# Side-chain swaps in a nanobody designed against a DUF4160 protein

The target was a DUF4160 domain-containing protein from unclassified Mycoplasmatales, and the sequence used may represent one domain of it.

Target sequence: MPTWKIGEYRFYFKAGEPLKKHEPAHIHIRGTPHGKIQFWLEKPDKKSQQEITIKKMQGRVSPEEINEIKKLVIKHKDLFLAEWNKRKAKIENR

Starting nanobody sequence: QVQLQESGGGLVAAGGSLRLSCAASGNTAYIDRMGWYRQAPGKERELVASITFLGKAKYADSVKGRFTISRDNAKNTVYLAMASLKPEDTAVYYCAALSPAELRDAGDGAGAYNYWGQGTQVTVSS

Numbering runs sequentially along each chain and follows no antibody scheme. The site on the target joined an N-terminal region of strand and loop, from M1 to R10, with a helical surface stretching from E68 to E83. The binder, a 126-residue nanobody, met it with its three CDR loops.

All structures and outcomes here were computed, and none was tested by experiment. Each variant was built on, and compared with, the best design so far, called the template. Swaps always refer to the binder.

## R104H, D105K and D108Y

Together, the CDR3 swaps R104H, D105K and D108Y caused a large predicted loss. In the template, R104 made a backbone hydrogen bond with target T3, D105 lay against target P2, and D108 formed salt bridges with target K5 and R10. The variant could not be placed reliably. Removing acids beside a basic patch may have hurt, but no single swap could be blamed.

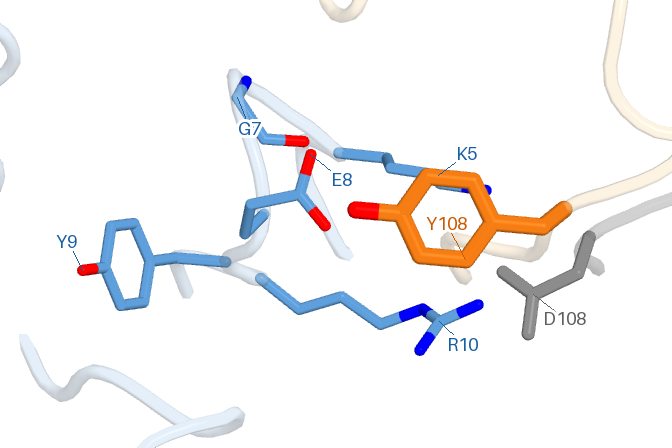
D108Y, laid onto the template's pose near target K5, E8 and R10, with the old side chain gray, the new one orange and target residues blue. Each close-up shows one of several predicted models, with close polar atoms joined by dashes; the text counts only contacts that most of the models share.

## D108E

Predicted binding was reduced by D108E alone. Glutamate kept the salt bridge to target K5 but not the one to R10, and binder L98 lost its packing against K5. Since the charge was unchanged, the shorter aspartate probably fitted this basic pair better.

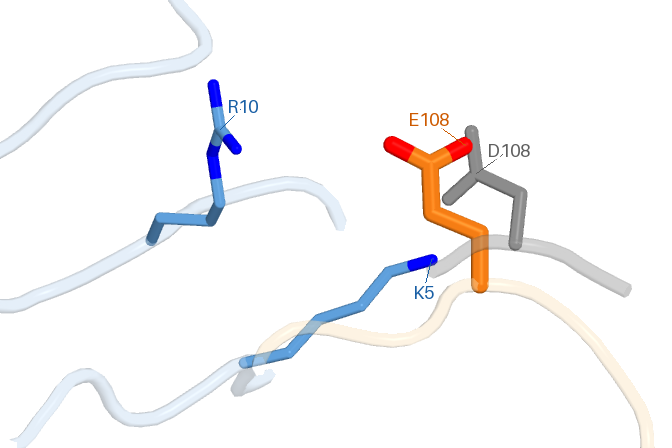
D108E beside target K5 and R10.

## F53I, P100R and G107A

Combining F53I, P100R and G107A was predicted to be severely damaging. F53 in CDR2 had rested on target K75. In CDR3, P100 had packed against target W4 and I6 while hydrogen bonding to W4 through its backbone, and G107 had only grazed target K5 and R10. No dependable complex emerged. Arginine seemed ill suited to the hydrophobic surroundings of position 100, although its effect was not isolated.

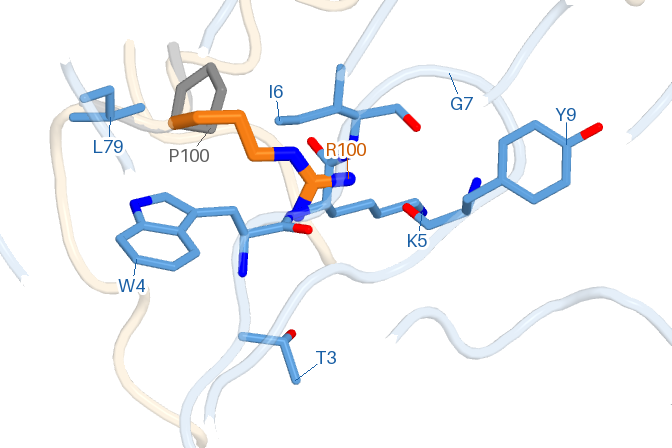
P100R, overlaid on the template's pose near target W4, I6 and L79.

## P100M

With P100M, the modelled interaction became much weaker. The binding pose was uncertain, leaving no clear replacement for proline's contacts with target W4 and I6. Methionine is also hydrophobic, but it is long and flexible, which suggested that this spot needed a compact side chain.

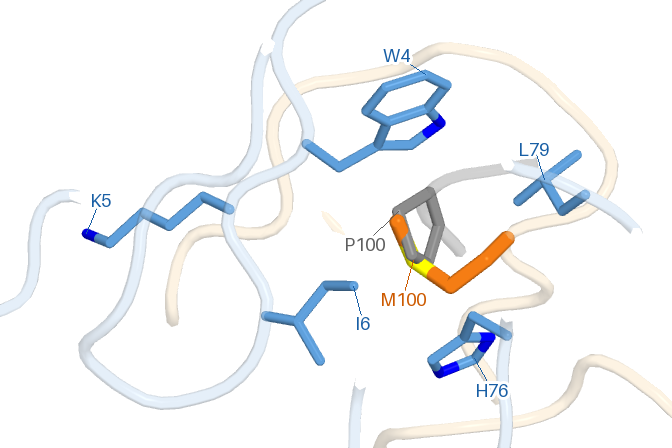
P100M near target W4, I6, H76 and L79.

## F53N

The single swap F53N brought a large predicted loss. Phenylalanine had lain against target K75, and the asparagine variant had no well-defined pose. An aromatic ring can cover the hydrocarbon stem of a lysine, something a small polar amide presumably could not do.

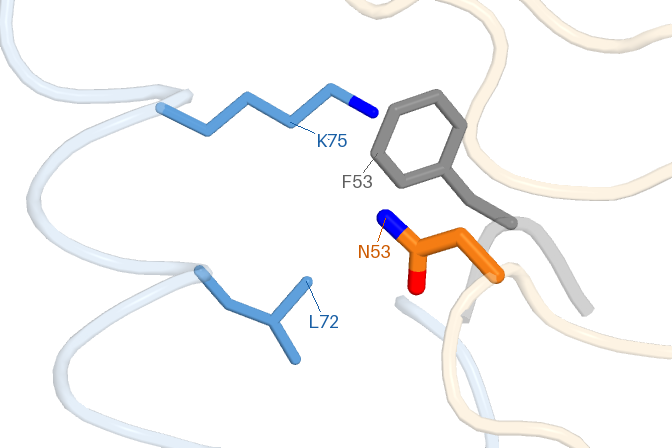
F53N beside target L72 and K75.

## T52A

T52A, in CDR2, sharply reduced predicted binding. Threonine had packed against target G7, and without it the complex could not be modelled with confidence. Glycine leaves the backbone exposed, and alanine may have been too small to fill the space above it.

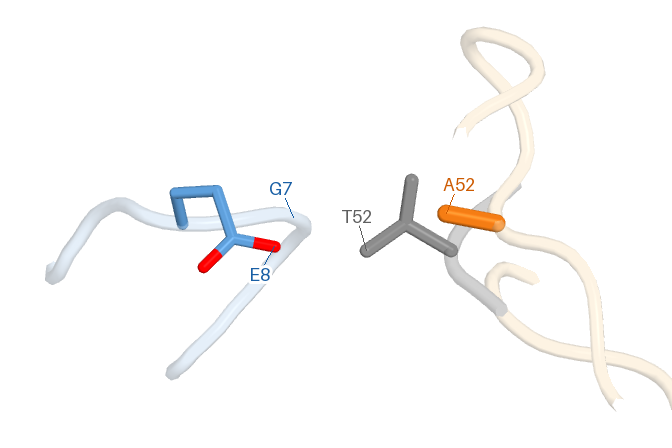
T52A near target G7 and E8.

## Y30H

Y30H, in CDR1, improved predicted binding. Tyrosine had packed against target H76 and L79, whereas histidine both packed against H76 and hydrogen bonded to it. A smaller ring with polar nitrogens appeared to suit this partly polar helical surface. The variant became the template.

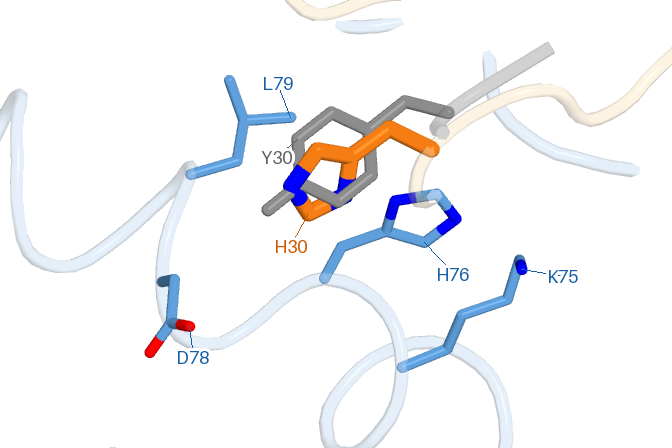
Y30H beside target K75, H76, D78 and L79.

## D105V

The modelled interaction weakened with D105V. In this template, aspartate only brushed target M1, P2 and T3. Valine made no stable contact, and neighbouring binder A106 lost its backbone hydrogen bond to target R10. The cost may therefore have come indirectly, through the shape of CDR3.

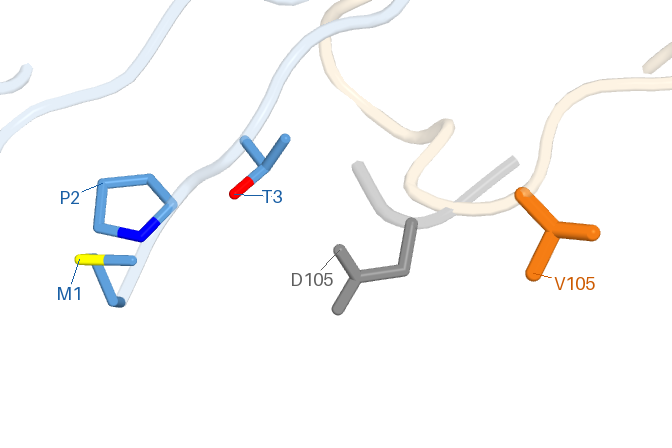
D105V near target M1, P2 and T3.

## L54K

L54K, in CDR2, was predicted to be highly damaging. Leucine had packed against target E68 and L72, and the lysine variant found no convincing pose. Any attraction to E68 was probably outweighed by placing a charge against hydrophobic L72 and near target K71.

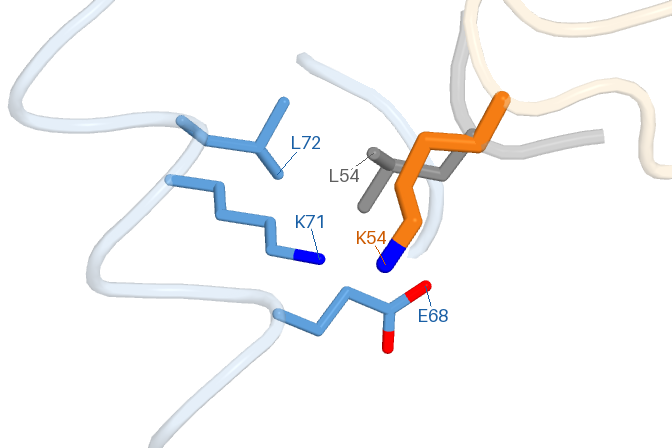
L54K beside target E68, K71 and L72.

## D32I

A large predicted loss followed D32I in CDR1. Aspartate had packed against target I6 and hydrogen bonded to the backbone of target G7. The variant's placement was unreliable. An isoleucine side chain cannot form that bond, which may have mattered more than any added hydrophobic surface.

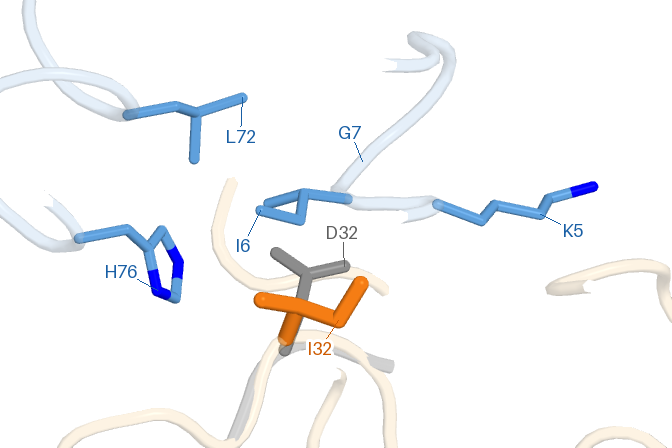
D32I, superimposed on the template's pose near target I6, G7, L72 and H76.

## H30F, F53S and L54K

Predicted binding fell steeply when H30F, F53S and L54K were combined. The swaps replaced the side chains that met target H76, K75, and E68 with L72, respectively, and no trustworthy pose remained. L54K had already been costly alone, so this result said little about the other two.

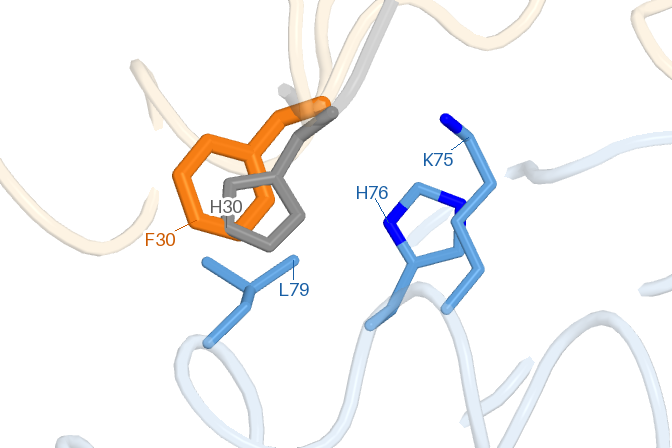
H30F, laid onto the template's pose near target K75, H76 and L79.

## D32I, K58Y and R104N

The combination of D32I, K58Y and R104N made the modelled interaction far weaker, and its geometry could not be resolved. In this template, K58 of CDR2 only skimmed target E8, and R104 had similarly faint contact with target P2 and T3. D32I, which again removed the side chain bonded to target G7, could have accounted for the loss by itself.

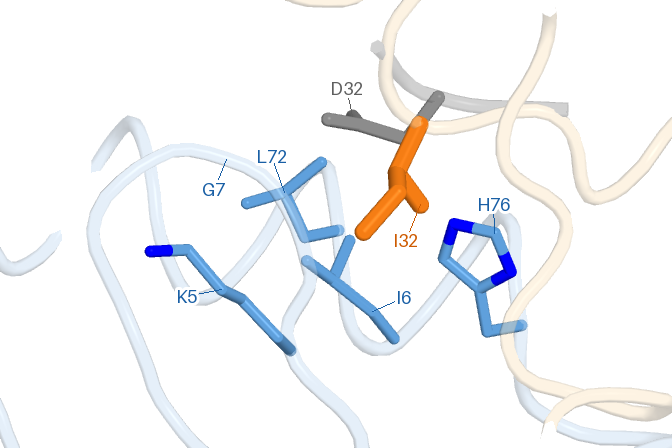
D32I, overlaid on the template's pose near target K5, I6 and G7.

## L54F, R104Q and D105E

L54F, R104Q and D105E together gave a predicted loss. Phenylalanine kept leucine's contacts with target E68 and L72 and also reached K71. Q104 remained marginal, and E105 had no lasting contact. Binder P100 shifted from target W4 towards H76, T52 lost its packing on target G7, and A106 lost its bond to target R10. Extra contact with the helical surface apparently did not offset a looser hold on the N-terminal region, though the responsible swap was unclear.

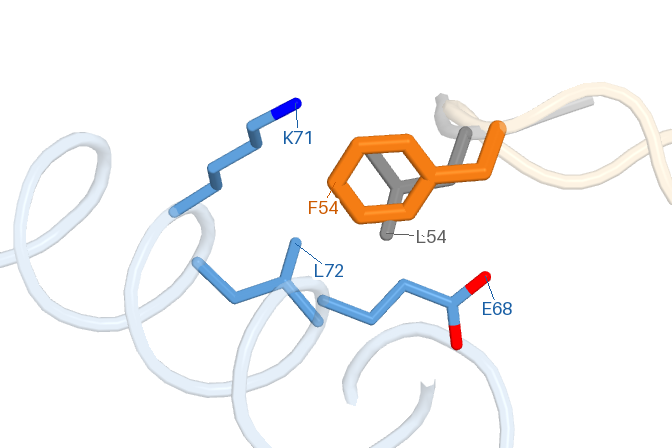
L54F beside target E68, K71 and L72.

## H30F

On its own, H30F greatly reduced predicted binding. Phenylalanine could not reproduce histidine's hydrogen bond to target H76, and no reliable pose was found. Both tyrosine and histidine had supported a modelled complex, so the position seemed to need a polar group on its ring.

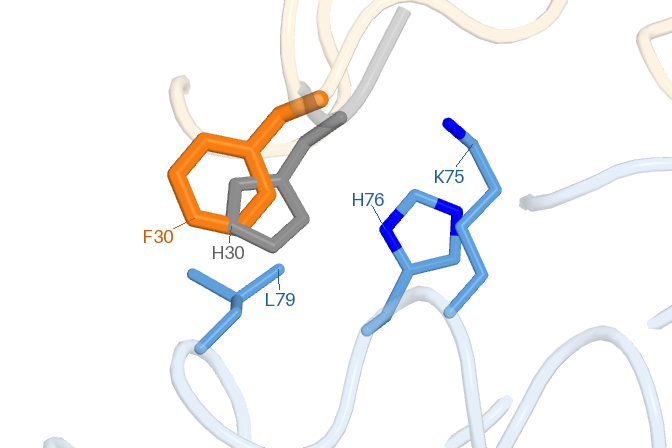
H30F near target K75, H76 and L79.

## A29K

A29K, in CDR1, was predicted to be advantageous. The backbone hydrogen bond to target K75 survived, and lysine added a salt bridge to target D78. Binder H30 also gained a hydrogen bond to D78. The longer, positive side chain probably helped by reaching an acid that alanine had left unused. This variant became the template.

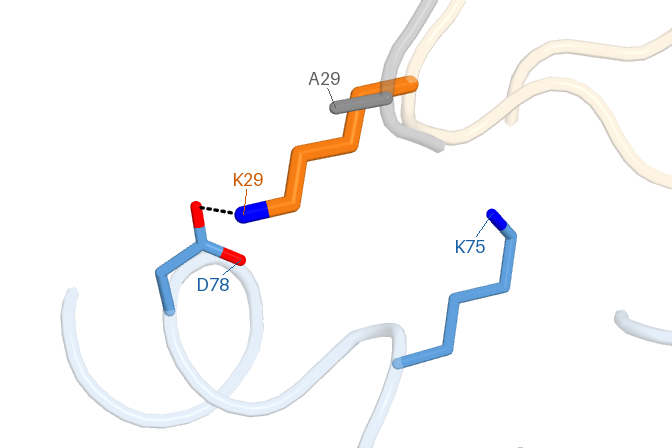
A29K beside target K75 and D78.

## R33F

R33F, in CDR1, produced a large predicted loss. Arginine had hydrogen bonded to the backbone of target G7 and formed a salt bridge with target E8. Phenylalanine packed against target K5 and G7 instead. Nonpolar contact appeared to be a poor substitute for those directed polar interactions.

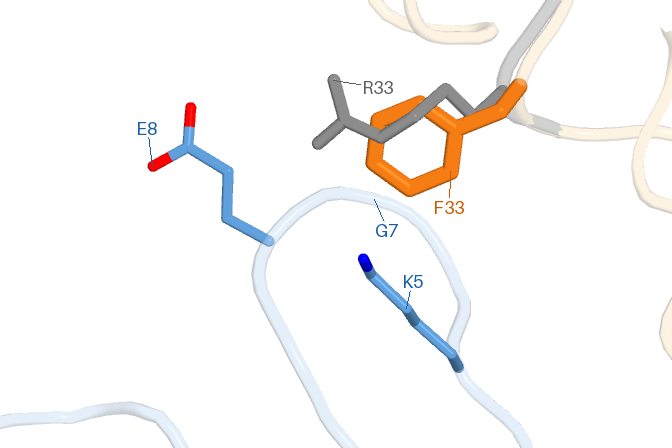
R33F beside target K5, G7 and E8.

## F53Y, P100V and A110E

The modelled interaction grew stronger with F53Y, P100V and A110E. Tyrosine preserved the aromatic packing on target K75. Valine kept the backbone bond to target W4 and the contact with I6, while trading packing on W4 for H76. Position 110 in CDR3 had no steady target contact before or after.

Elsewhere, binder D105 settled against target P2, while K56 lost its salt bridge to target E68 and R104 its backbone bond to target T3. These mixed changes did not clearly explain the gain, and no swap could be credited separately. All three were carried into the template.

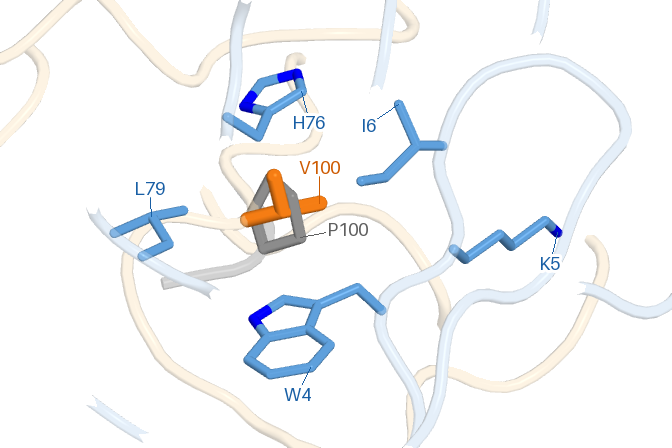
P100V near target W4, I6, H76 and L79.

## K29S, V100L and A106Y

Predicted binding was greatly reduced by K29S, V100L and A106Y together. Serine kept the backbone bond to target K75 but gave up the salt bridge to D78. Leucine packed more widely, against target W4, I6, H76 and L79, yet lost the backbone bond to W4. Y106 lay against target T3 and W4 and no longer bonded to R10.

Binder L54 gained contact with target K71, but D32 and R33 both lost their bonds to target G7, and D32 left I6. The bulkier CDR3 side chains may have pushed the binder off its polar anchors, although the swaps were not separated.

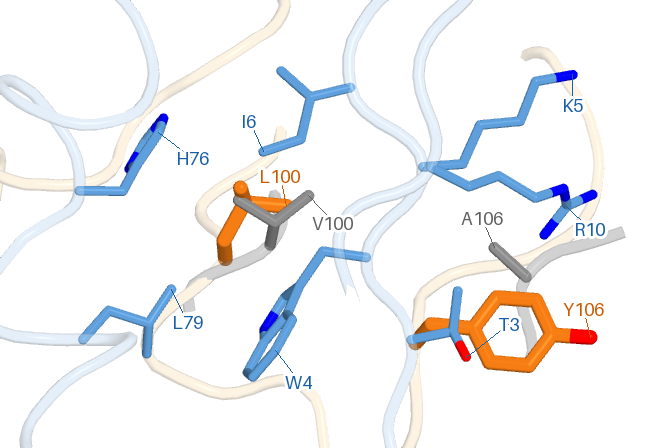
V100L and A106Y near target T3, W4, I6, R10, H76 and L79.

## The best design

The best design carried A29K, Y30H, F53Y, P100V and A110E. Its predicted binding was greatly improved over the start, and its interface was modelled with confidence.

Final nanobody sequence: QVQLQESGGGLVAAGGSLRLSCAASGNTKHIDRMGWYRQAPGKERELVASITYLGKAKYADSVKGRFTISRDNAKNTVYLAMASLKPEDTAVYYCAALSVAELRDAGDGEGAYNYWGQGTQVTVSS

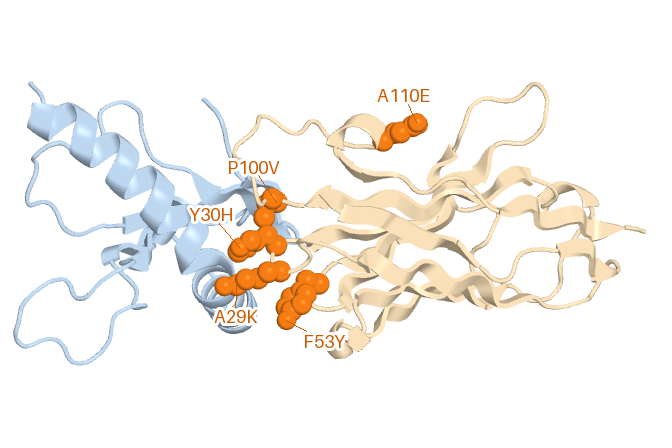
The whole final complex, with the target pale blue, the binder pale orange and side chains that differ from the start as orange spheres.

## What the predictions favored

Along the target's N-terminal region, the predictions favored well-placed polar groups: binder D32 and R33 bonding to the backbone of target G7, R33 and K58 pairing with target E8, and a short acid at 108 between target K5 and R10. Threonine at 52 covered target G7, and a compact proline or valine at 100 sat against target I6. Binder L98 and L103 added packing on target K5 and around W4, but were never varied.

On the helical surface, the predictions favored lysine at 29 for target D78, histidine at 30 for target H76, an aromatic ring at 53 over target K75, and leucine at 54 against target L72.

They argued against nonpolar replacements at 30, 32, 33 and 105, smaller side chains at 52 and 53, lysine at 54, and longer side chains at 100 and 108. Variants that added packing while giving up hydrogen bonds to the target's N-terminal region were consistently predicted to bind more weakly, except for the F53Y, P100V and A110E combination, which lost the bond to target T3 but kept those to W4, G7 and R10.